Mutating a minibinder against a DUF4406 domain-containing protein

The target was a DUF4406 domain-containing protein from Lentisphaerota.

Target sequence: MKKPLFSKKDIVYIAGPVRGIPKKNAPKFLAVEKFLVETYGCKVLNPVRITDPHVARCHKGRKGKALQREYARHDIDLVFKSTAIFMMSGWDPSVGATAEYYLSRWLMLKIVHEYQLVP

Starting binder sequence: MTREELLEKRRSVSGEAEEAWFEFYEAIAEAYESDSDYPDPGSDEEIDRRQEERFERMAERLDRLVE

Predicted structure:
Amino acid sequence: MKKPLFSKKDIVYIAGPVRGIPKKNAPKFLAVEKFLVETYGCKVLNPVRITDPHVARCHKGRKGKALQREYARHDIDLVFKSTAIFMMSGWDPSVGATAEYYLSRWLMLKIVHEYQLVP
Amino acid sequence: MTREELLEKRRSVSGEAEEAWFEFYEAIAEAYESDSDYPDPGSDEEIDRRQEERFERMAERLDRLVE
Repeated sequence: MKKPLFSKKDIVYIAGPVRGIPKKNAPKFLAVEKFLVETYGCKVLNPVRITDPHVARCHKGRKGKALQREYARHDIDLVFKSTAIFMMSGWDPSVGATAEYYLSRWLMLKIVHEYQLVP
Repeated sequence: MTREELLEKRRSVSGEAEEAWFEFYEAIAEAYESDSDYPDPGSDEEIDRRQEERFERMAERLDRLVE
């Protein structure tokens, strides 16, 4: 008997590669969110949907490292509010996803990798 | 202490955790930018060991926030 990877009580943060991918990989982040919600009934904290518009609205004019820190600050808040993290394929080379993975280890979140979904 | 109590305690330091986490993020970014050794197949264990060392430093700082 297999347990589902997530339950409807889970709050799942999505982490994955952004840099160097068209549209910052947003279509995949949104597709993963839809899949997780439809399959497991969990809540999803998706940085593409939440952080990206928030930072654009609230931190106009920031550049470089200052802007990077504002994205990171808001993403950290989402990870801290989560019960689980979903690691998209290709996360290893991503600085942001890697940092989020290790924070999730310290927070003792449930960690689920994309390859754990059915092949 | 229960897992839930520990998690709640760790969640309470979100605002204070930013600096420790960002320093960890910067250390990874510098390693990735300076490194021609990723994806060197002969160094995978060393890459992992260095990453765990960076994580341990961040975790020590975060642990102090919850003490």

All structures and binding outcomes here were computed predictions, and none was checked by experiment.

Trial 1 made Phe55→Asn and Leu62→Phe in the binder's second helix. Phe55 had rested against the target's Tyr102, Arg105 and Trp106, and Leu62 against the same tryptophan. The variant came out behind the starting design in the prediction. Phe62 still met Trp106, but Asn55 reached only Tyr102 and Arg105. A small amide covers less aromatic surface than a phenyl ring, which may explain the setback, although neither mutation was tested alone. The starting design remained the parent, the best design so far.

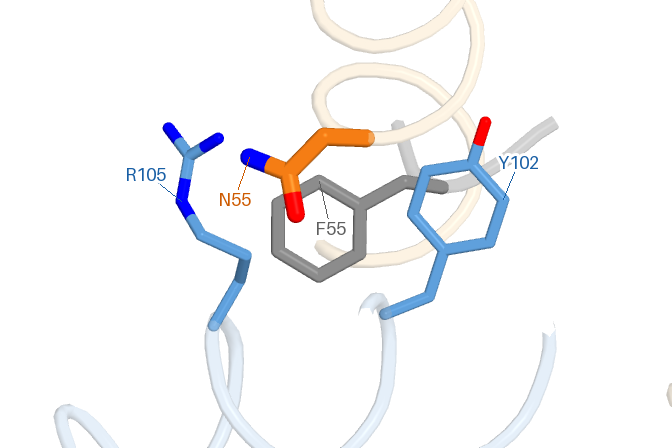
Phe55→Asn beside target Tyr102 and Arg105, with the old binder laid onto the new pose, the old side chain in gray, the new one in orange and target residues in blue. The close-ups each come from a single predicted structure, whose polar contacts are dashed; a bond that most other predictions lack is treated as absent in the text.

Trial 2 paired Ala29→Lys in the first helix with Leu62→Gly in the second. Ala29 had touched target Val95, and Leu62 target Trp106. Predicted binding was much weaker, and the binder could not be placed reliably. Lysine may have crowded a snug nonpolar contact, while glycine removes a side chain and tends to destabilize a helix.

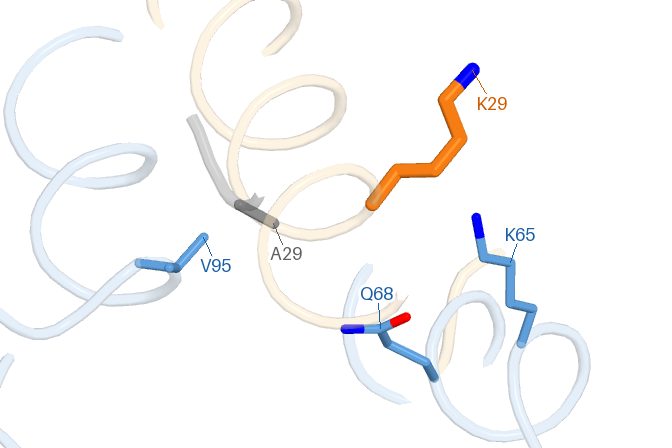
Ala29→Lys near target Lys65, Gln68 and Val95, with the variant laid onto the parent's pose.

In trial 3, Leu62→Met and Asp63→Ser changed two neighbors of target Trp106, the first a nonpolar contact and the second a hydrogen-bond partner. Together they were predicted to impair binding severely. Both new residues kept those interactions, so the local contacts did not explain the result. Farther away, binder Val13 lost Trp106 and binder Glu18 sat near the like-charged target Asp77, hinting at an unfavorable shift of the first helix.

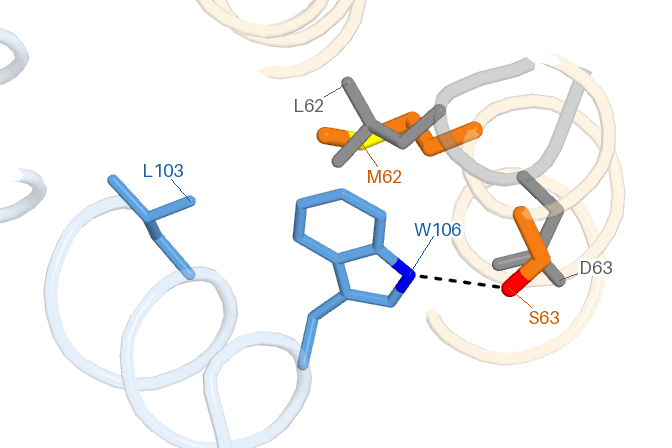
Leu62→Met and Asp63→Ser beside target Leu103 and Trp106.

Trial 4 combined Met1→Leu at the binder's tip with Arg10→Val and Phe22→Leu in the first helix. Met1 had no lasting contact, Arg10 lay against target Trp106 and hydrogen-bonded to its backbone, and Phe22 covered target Arg69 and Ala72. Predicted binding was reduced. Leu1 grazed target Met108, and Leu22 added target Arg73 and Ile76. Val10 touched target Phe80 and Trp106 but could not supply the hydrogen bond, a plausible cost that the added nonpolar contacts did not repay.

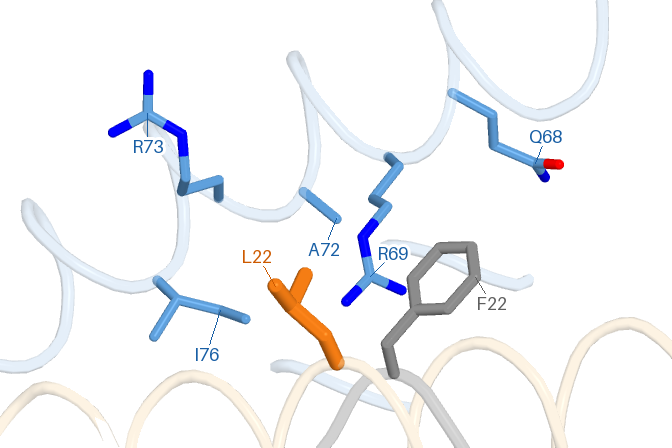
Phe22→Leu among target Gln68, Arg69, Ala72, Arg73 and Ile76.

Trial 5 introduced Leu7→Ala and Glu19→Phe in the first helix and Gln51→Arg in the second. Leu7 had only brushed target Leu107, Glu19 formed a salt bridge with target Arg69, and Gln51 leaned on target Tyr102. This combination came out behind in the prediction. Ala7 touched target Met108 and Arg51 gained a salt bridge with target Asp92, but Phe19 found no regular partner. Trading a charge pair for an unused hydrophobic ring may have outweighed those gains.

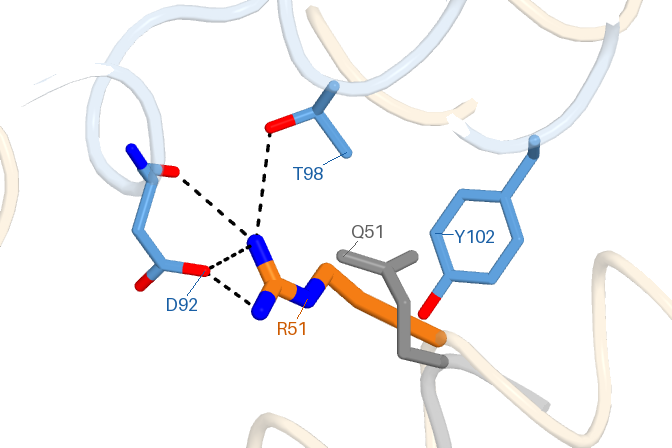
Gln51→Arg beside target Asp92, Thr98 and Tyr102.

Trial 6 tried Glu19→Asp, at the salt bridge to target Arg69, with Leu62→Phe, beside target Trp106. Predicted binding was greatly reduced, and no dependable arrangement of the complex emerged. Aspartate keeps the charge but has a shorter reach and suits helices less well, and phenylalanine may have been too bulky. Their separate effects were unknown.

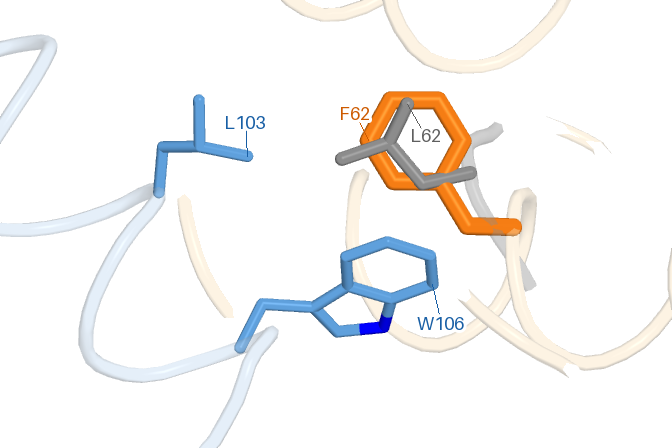
Leu62→Phe near target Leu103 and Trp106.

Trial 7 changed both ends of the first helix with Leu6→Lys, Leu7→Gln and Tyr32→Lys. Leu6 had touched target Met108, and Leu7 had skimmed target Leu107. Tyr32 lay against target Pro93 and Val95 and hydrogen-bonded to target Thr98 and the backbone of target Asp92. Predicted binding was improved, and this variant became the parent. Lys6 kept the Met108 contact, while Gln7 formed new hydrogen bonds to the backbone of Leu107 and Met108. Lys32 gave up the Thr98 bond but kept the other interactions, bringing a positive charge near the acidic Asp92. Exposed backbone offers partners that an amide can use and leucine cannot, so Gln7 was a likely contributor, though the mutations were not separated.

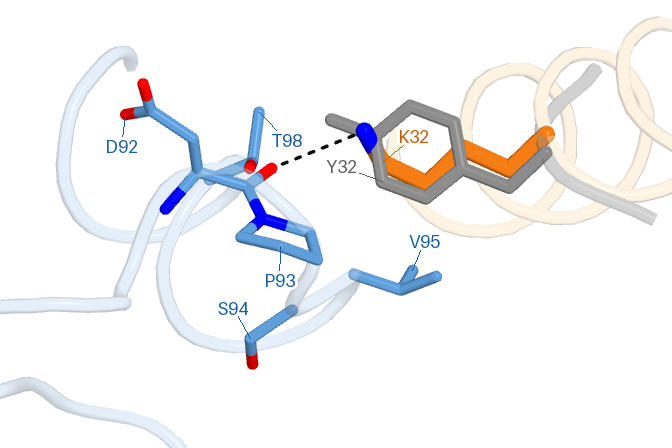
Tyr32→Lys beside target Asp92, Pro93, Ser94, Val95 and Thr98.

Trial 8 made Arg3→Gln at the start of the first helix and Ala59→Glu in the second. Arg3 had rested on target Met108, while Ala59 lay just within reach of target Trp106. The variant fell far behind the parent in the prediction. Both new residues made only glancing contact, and binder Ala17 lost target Phe80. The shorter side chain at 3 or the new charge near the tryptophan could have unsettled the fit.

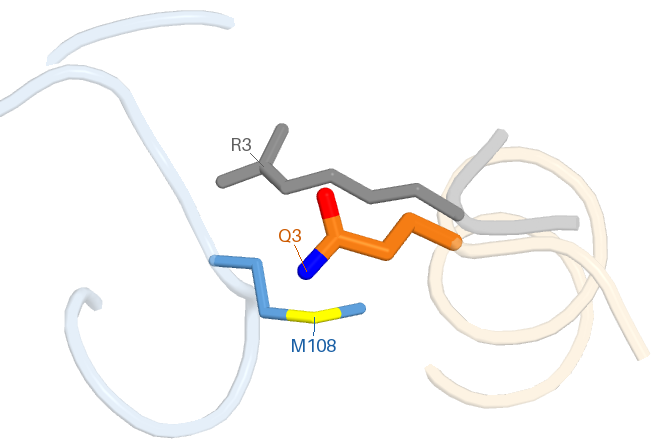
Arg3→Gln beside target Met108.

Trial 9 shortened two first-helix residues through Phe22→Leu and Glu26→Asp. Phe22 had contacted target Arg69 and Ala72, and Glu26 only grazed Arg69 in this parent. The pair came out ahead in the prediction and was carried forward. Leu22 touched just Arg69, Asp26 had no consistent contact, and distant binder Arg3 regained a hydrogen bond to the backbone of target Met108. The local contacts offered no clear explanation. Phe22→Leu had also been part of trial 4, a reminder that a losing combination does not condemn each of its members.

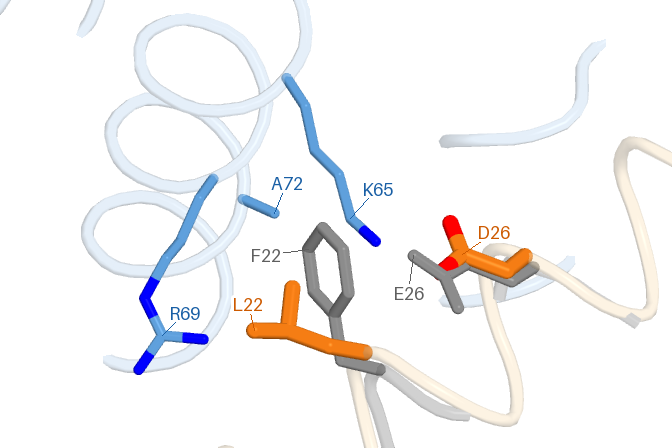
Phe22→Leu and Glu26→Asp near target Lys65, Arg69 and Ala72.

Trial 10 brought together Arg11→Asn and Asp26→Leu in the first helix and Glu52→Met in the second. Arg11 had hydrogen-bonded to the backbone of target Phe80 and Ser82, Asp26 had no regular partner, and Glu52 formed a salt bridge with target Arg105. The mutations were predicted to impair binding sharply, leaving the binder's position uncertain. Methionine could not replace the charge pair, and asparagine may have been too short and polar to sit well beside Phe80.

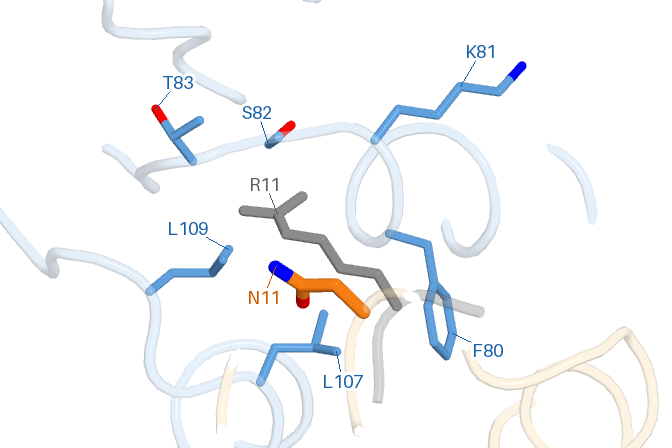
Arg11→Asn near target Phe80, Lys81, Ser82, Thr83, Leu107 and Leu109.

Trial 11 made Tyr25→Ile and Lys32→Asp late in the first helix. Tyr25 had covered target Val95, Gly96 and Ala99, while Lys32 bonded to the backbone of target Asp92 and touched target Pro93, Val95 and Thr98. Predicted binding was far weaker. Ile25 reached only Ala99, and Asp32 no longer engaged the target. Small target residues leave room that a broad ring probably filled better, and an aspartate at 32 may have been repelled by Asp92.

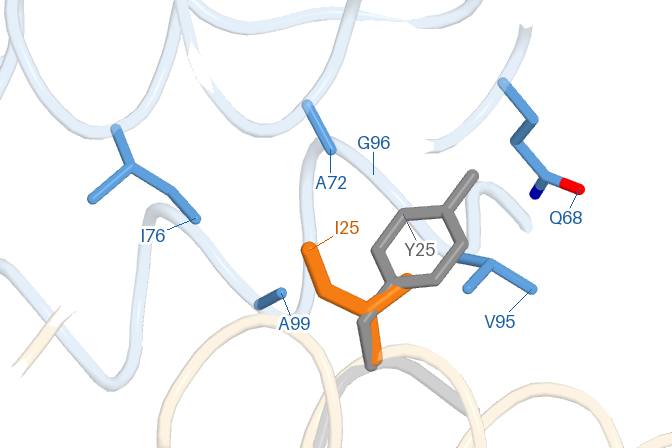
Tyr25→Ile among target Gln68, Ala72, Ile76, Val95, Gly96 and Ala99.

Trial 12 altered both helices with Arg11→Asp and Phe55→Asn. Arg11 had bonded to the backbone of target Phe80 and Ser82, and Phe55 spanned target Tyr102, Arg105 and Trp106. The result trailed the parent by a wide margin in the prediction, with no trustworthy placement of the binder. A short, charged side chain probably suited the surroundings of Phe80 poorly, and asparagine again removed the ring at 55.

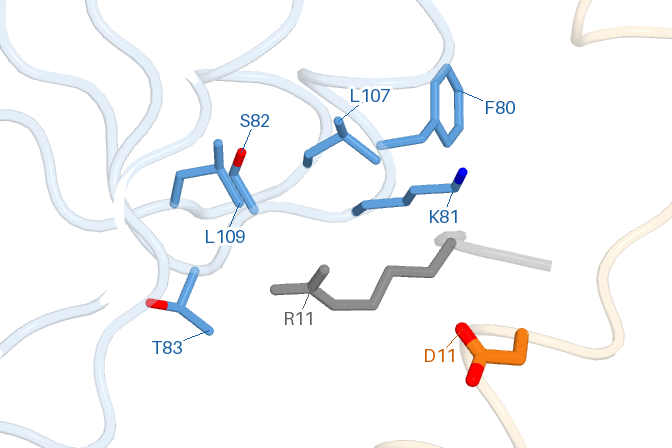
Arg11→Asp near target Phe80, Ser82 and Leu107, with the variant laid onto the parent's pose.

Trial 13 combined Lys32→Tyr, a return to the starting residue, with Asp63→Ile. Lys32 had lain along target Pro93, Val95 and Thr98 and bonded to the Asp92 backbone, while Asp63 hydrogen-bonded to target Trp106. Predicted binding was greatly reduced. Tyr32 recovered its original interactions, but Ile63 hardly reached Trp106, which binder Val13 also lost. Isoleucine cannot accept a hydrogen bond, so that loss may have mattered, as may the missing charge at 32.

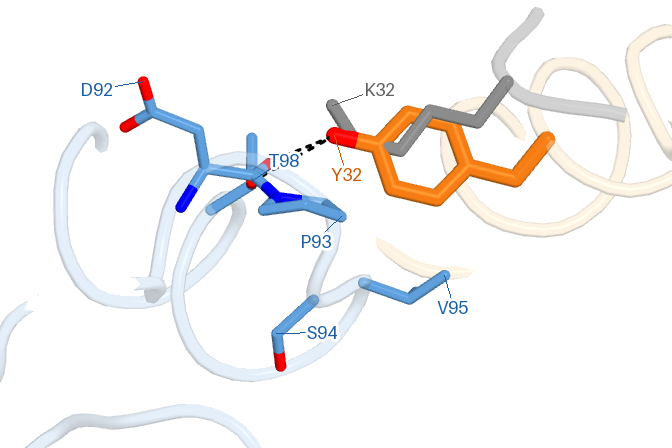
Lys32→Tyr beside target Asp92, Pro93, Ser94, Val95 and Thr98.

Trial 14 placed Phe55→Asn, Ala59→Pro and Asp63→Trp along one face of the second helix. All three old residues had met target Trp106, Phe55 through nonpolar contact that extended to target Tyr102 and Arg105, Ala59 lightly and Asp63 through a hydrogen bond. The variant came out far behind in the prediction, and its binding position was unresolved. Proline interrupts a helix's backbone hydrogen bonds, and may have distorted this face just as it lost a ring and an acceptor.

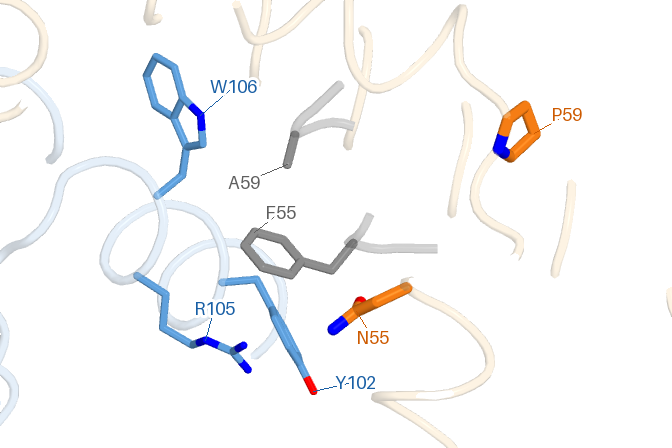
Phe55→Asn and Ala59→Pro near target Tyr102, Arg105 and Trp106, with the variant laid onto the parent's pose.

Trial 15 made Arg3→Ser, Phe24→Tyr and Phe55→Tyr. In the first helix, Arg3 had touched target Met108 and bonded to its backbone, and Phe24 contacted target Ala99 and Tyr102. Phe55 covered target Tyr102, Arg105 and Trp106. Predicted binding was much weaker. Tyr55 kept its contacts and added a hydrogen bond to the Trp106 backbone, but Tyr24 lost Ala99 and Ser3 scarcely reached Met108. As in trial 8, shortening residue 3 may have loosened that end, and a hydroxyl at 24 may have fitted the nonpolar surface poorly.

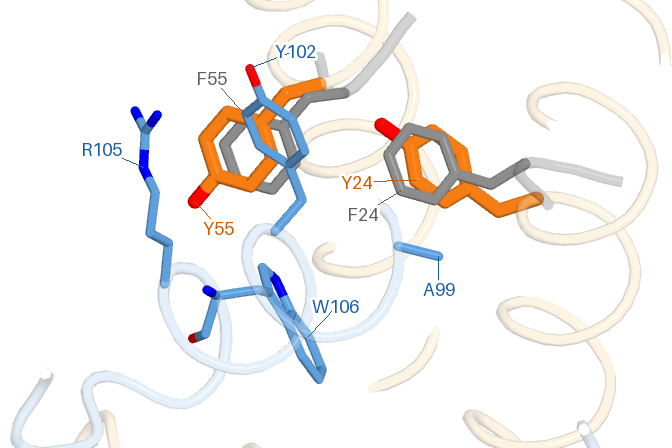
Phe55→Tyr and Phe24→Tyr beside target Ala99, Tyr102, Arg105 and Trp106.

Trial 16 tested Arg11→Leu and Trp21→Tyr in the first helix with Met58→Phe in the second. Arg11 had bonded to the backbone of target Phe80 and Ser82, Trp21 sat among target Ala72, Ile76, Ala99 and Leu103, and Met58 only brushed Leu103. The set was predicted to improve binding and became the new parent. Leu11 settled against Phe80 and target Leu107, Tyr21 kept all but Ala72, and Phe58 made fuller contact with Leu103. Binder Ser14 also gained a hydrogen bond to target Asp77. Better filling of this hydrophobic surface was the likely reason, though no single mutation could be credited. The backbone bonds from position 11 were evidently dispensable in this combination.

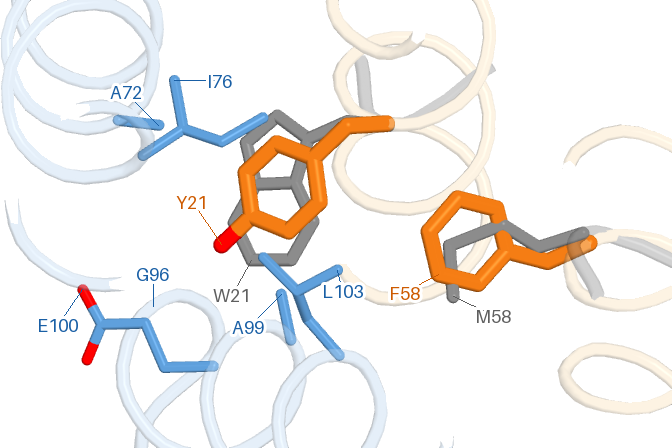
Trp21→Tyr and Met58→Phe among target Ala72, Ile76, Gly96, Ala99, Glu100 and Leu103.

Trial 17 made Arg10→Val and Glu18→His in the first helix. Arg10 had touched target Trp106 and Met108 and bonded to the Trp106 backbone, while Glu18 formed a salt bridge with target Arg73. Predicted binding was weaker. Val10 met target Phe80 and Trp106, and His18 touched target Ile76 and hydrogen-bonded to target Asp77. However, the old polar links were gone, as were the backbone bonds made by binder Gln7. Echoing trial 4, this suggested that Arg10 helped anchor this end of the helix.

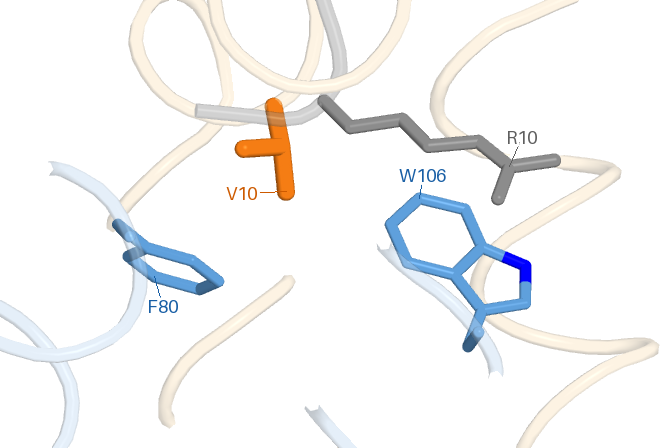
Arg10→Val beside target Phe80 and Trp106, with the old binder laid onto the new pose.

Trial 18 replaced one alanine in each helix through Ala17→Ile and Ala59→Ser. Ala17 had touched target Phe80, and Ala59 had skimmed target Trp106. This variant came out behind in the prediction. Ser59 remained marginal, and Ile17 extended to target Ile76 and Leu103, but binder Ser14 lost its bond to target Asp77 and binder Phe24 lost target Ala99. The larger side chain may have wedged its neighbors away from the target.

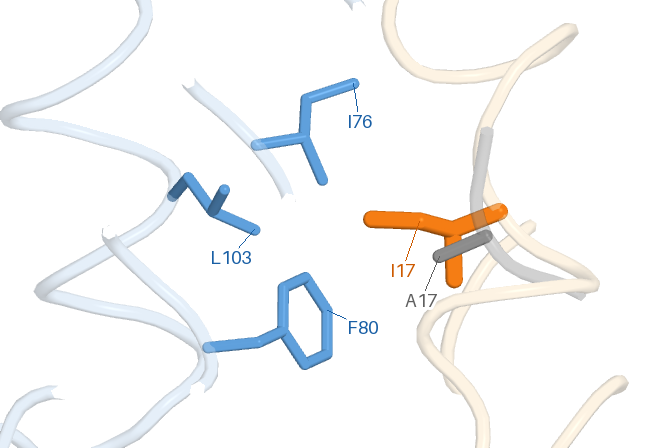
Ala17→Ile among target Ile76, Phe80 and Leu103.

Trial 19 combined Thr2→Ser, just before the first helix, with Gly15→Pro and Glu18→His inside it. Neither Thr2 nor Gly15 had a lasting contact, whereas Glu18 paired with target Arg73. Predicted binding dropped steeply. Ser2 and Pro15 stayed clear of the target, and His18 touched Arg73 and target Ile76 without a salt bridge. Proline may have strained the main binding helix, compounding the lost charge pair.

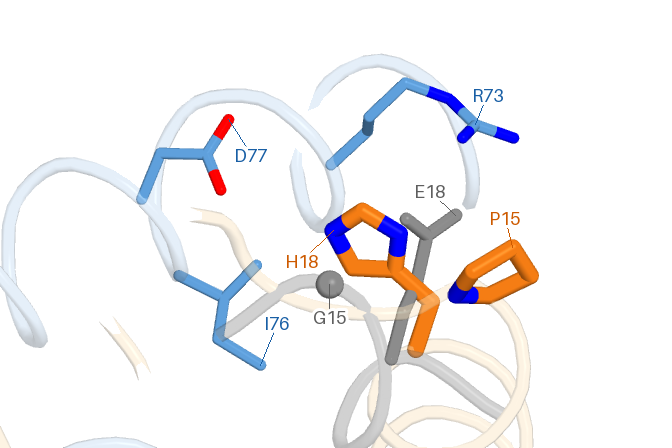
Glu18→His and Gly15→Pro near target Arg73, Ile76 and Asp77.

The best design overall came from trial 16 and finished far ahead of the start in the prediction, with a confidently modelled interface. It carried Leu6→Lys, Leu7→Gln, Arg11→Leu, Trp21→Tyr, Phe22→Leu, Glu26→Asp, Tyr32→Lys and Met58→Phe. In its final model, binder Asp26 did form a salt bridge with target Arg69.

Final binder sequence: MTREEKQEKRLSVSGEAEEAYLEFYDAIAEAKESDSDYPDPGSDEEIDRRQEERFERFAERLDRLVE

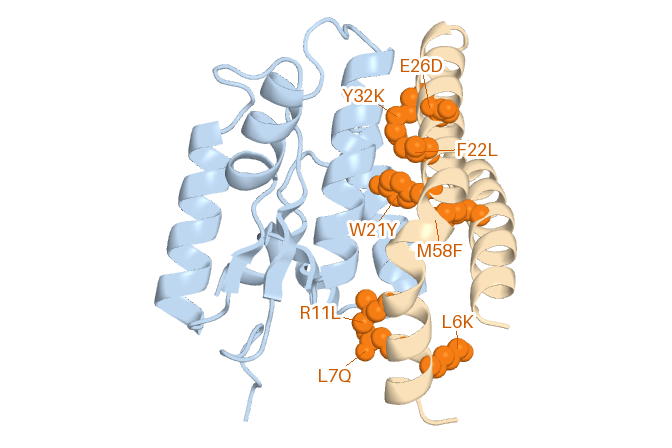
The whole final complex, with the target in pale blue, the binder in pale orange and side chains that differ from the start as orange spheres.

For this target, the predictions favored two unbroken helices presenting a hydrophobic center with polar edges. In the center, binder Leu11 and the small Ala17 met target Phe80, while the rings of binder Tyr21, Phe24, Tyr25 and Phe58 covered the surface formed by target Ile76, Val95, Ala99, Tyr102 and Leu103. Binder Ile28 and Ala29 added nonpolar contact with Val95. Target Trp106 was best served by binder Val13, Phe55, Leu62 and Val66, with Asp63 as a hydrogen-bond partner.

At the edges, the predictions favored long polar side chains, binder Arg3, Lys6, Gln7 and Arg10, along target residues 106 to 108, with the last two bonding to the backbone. They also favored binder Lys32 beside target Asp92, binder Ser14 beside target Asp77, and acids at binder 18, 26 and 52 facing target Arg73, Arg69 and Arg105. They disfavored new prolines or glycines within the helices, short polar residues at binder 11 or 55, shorter side chains at 3 or 10, added bulk at 17 or 29, an acid at 32 and replacement of Leu62 or Asp63. Because every trial combined mutations, these preferences were inferences from combinations, and none established the effect of one residue alone.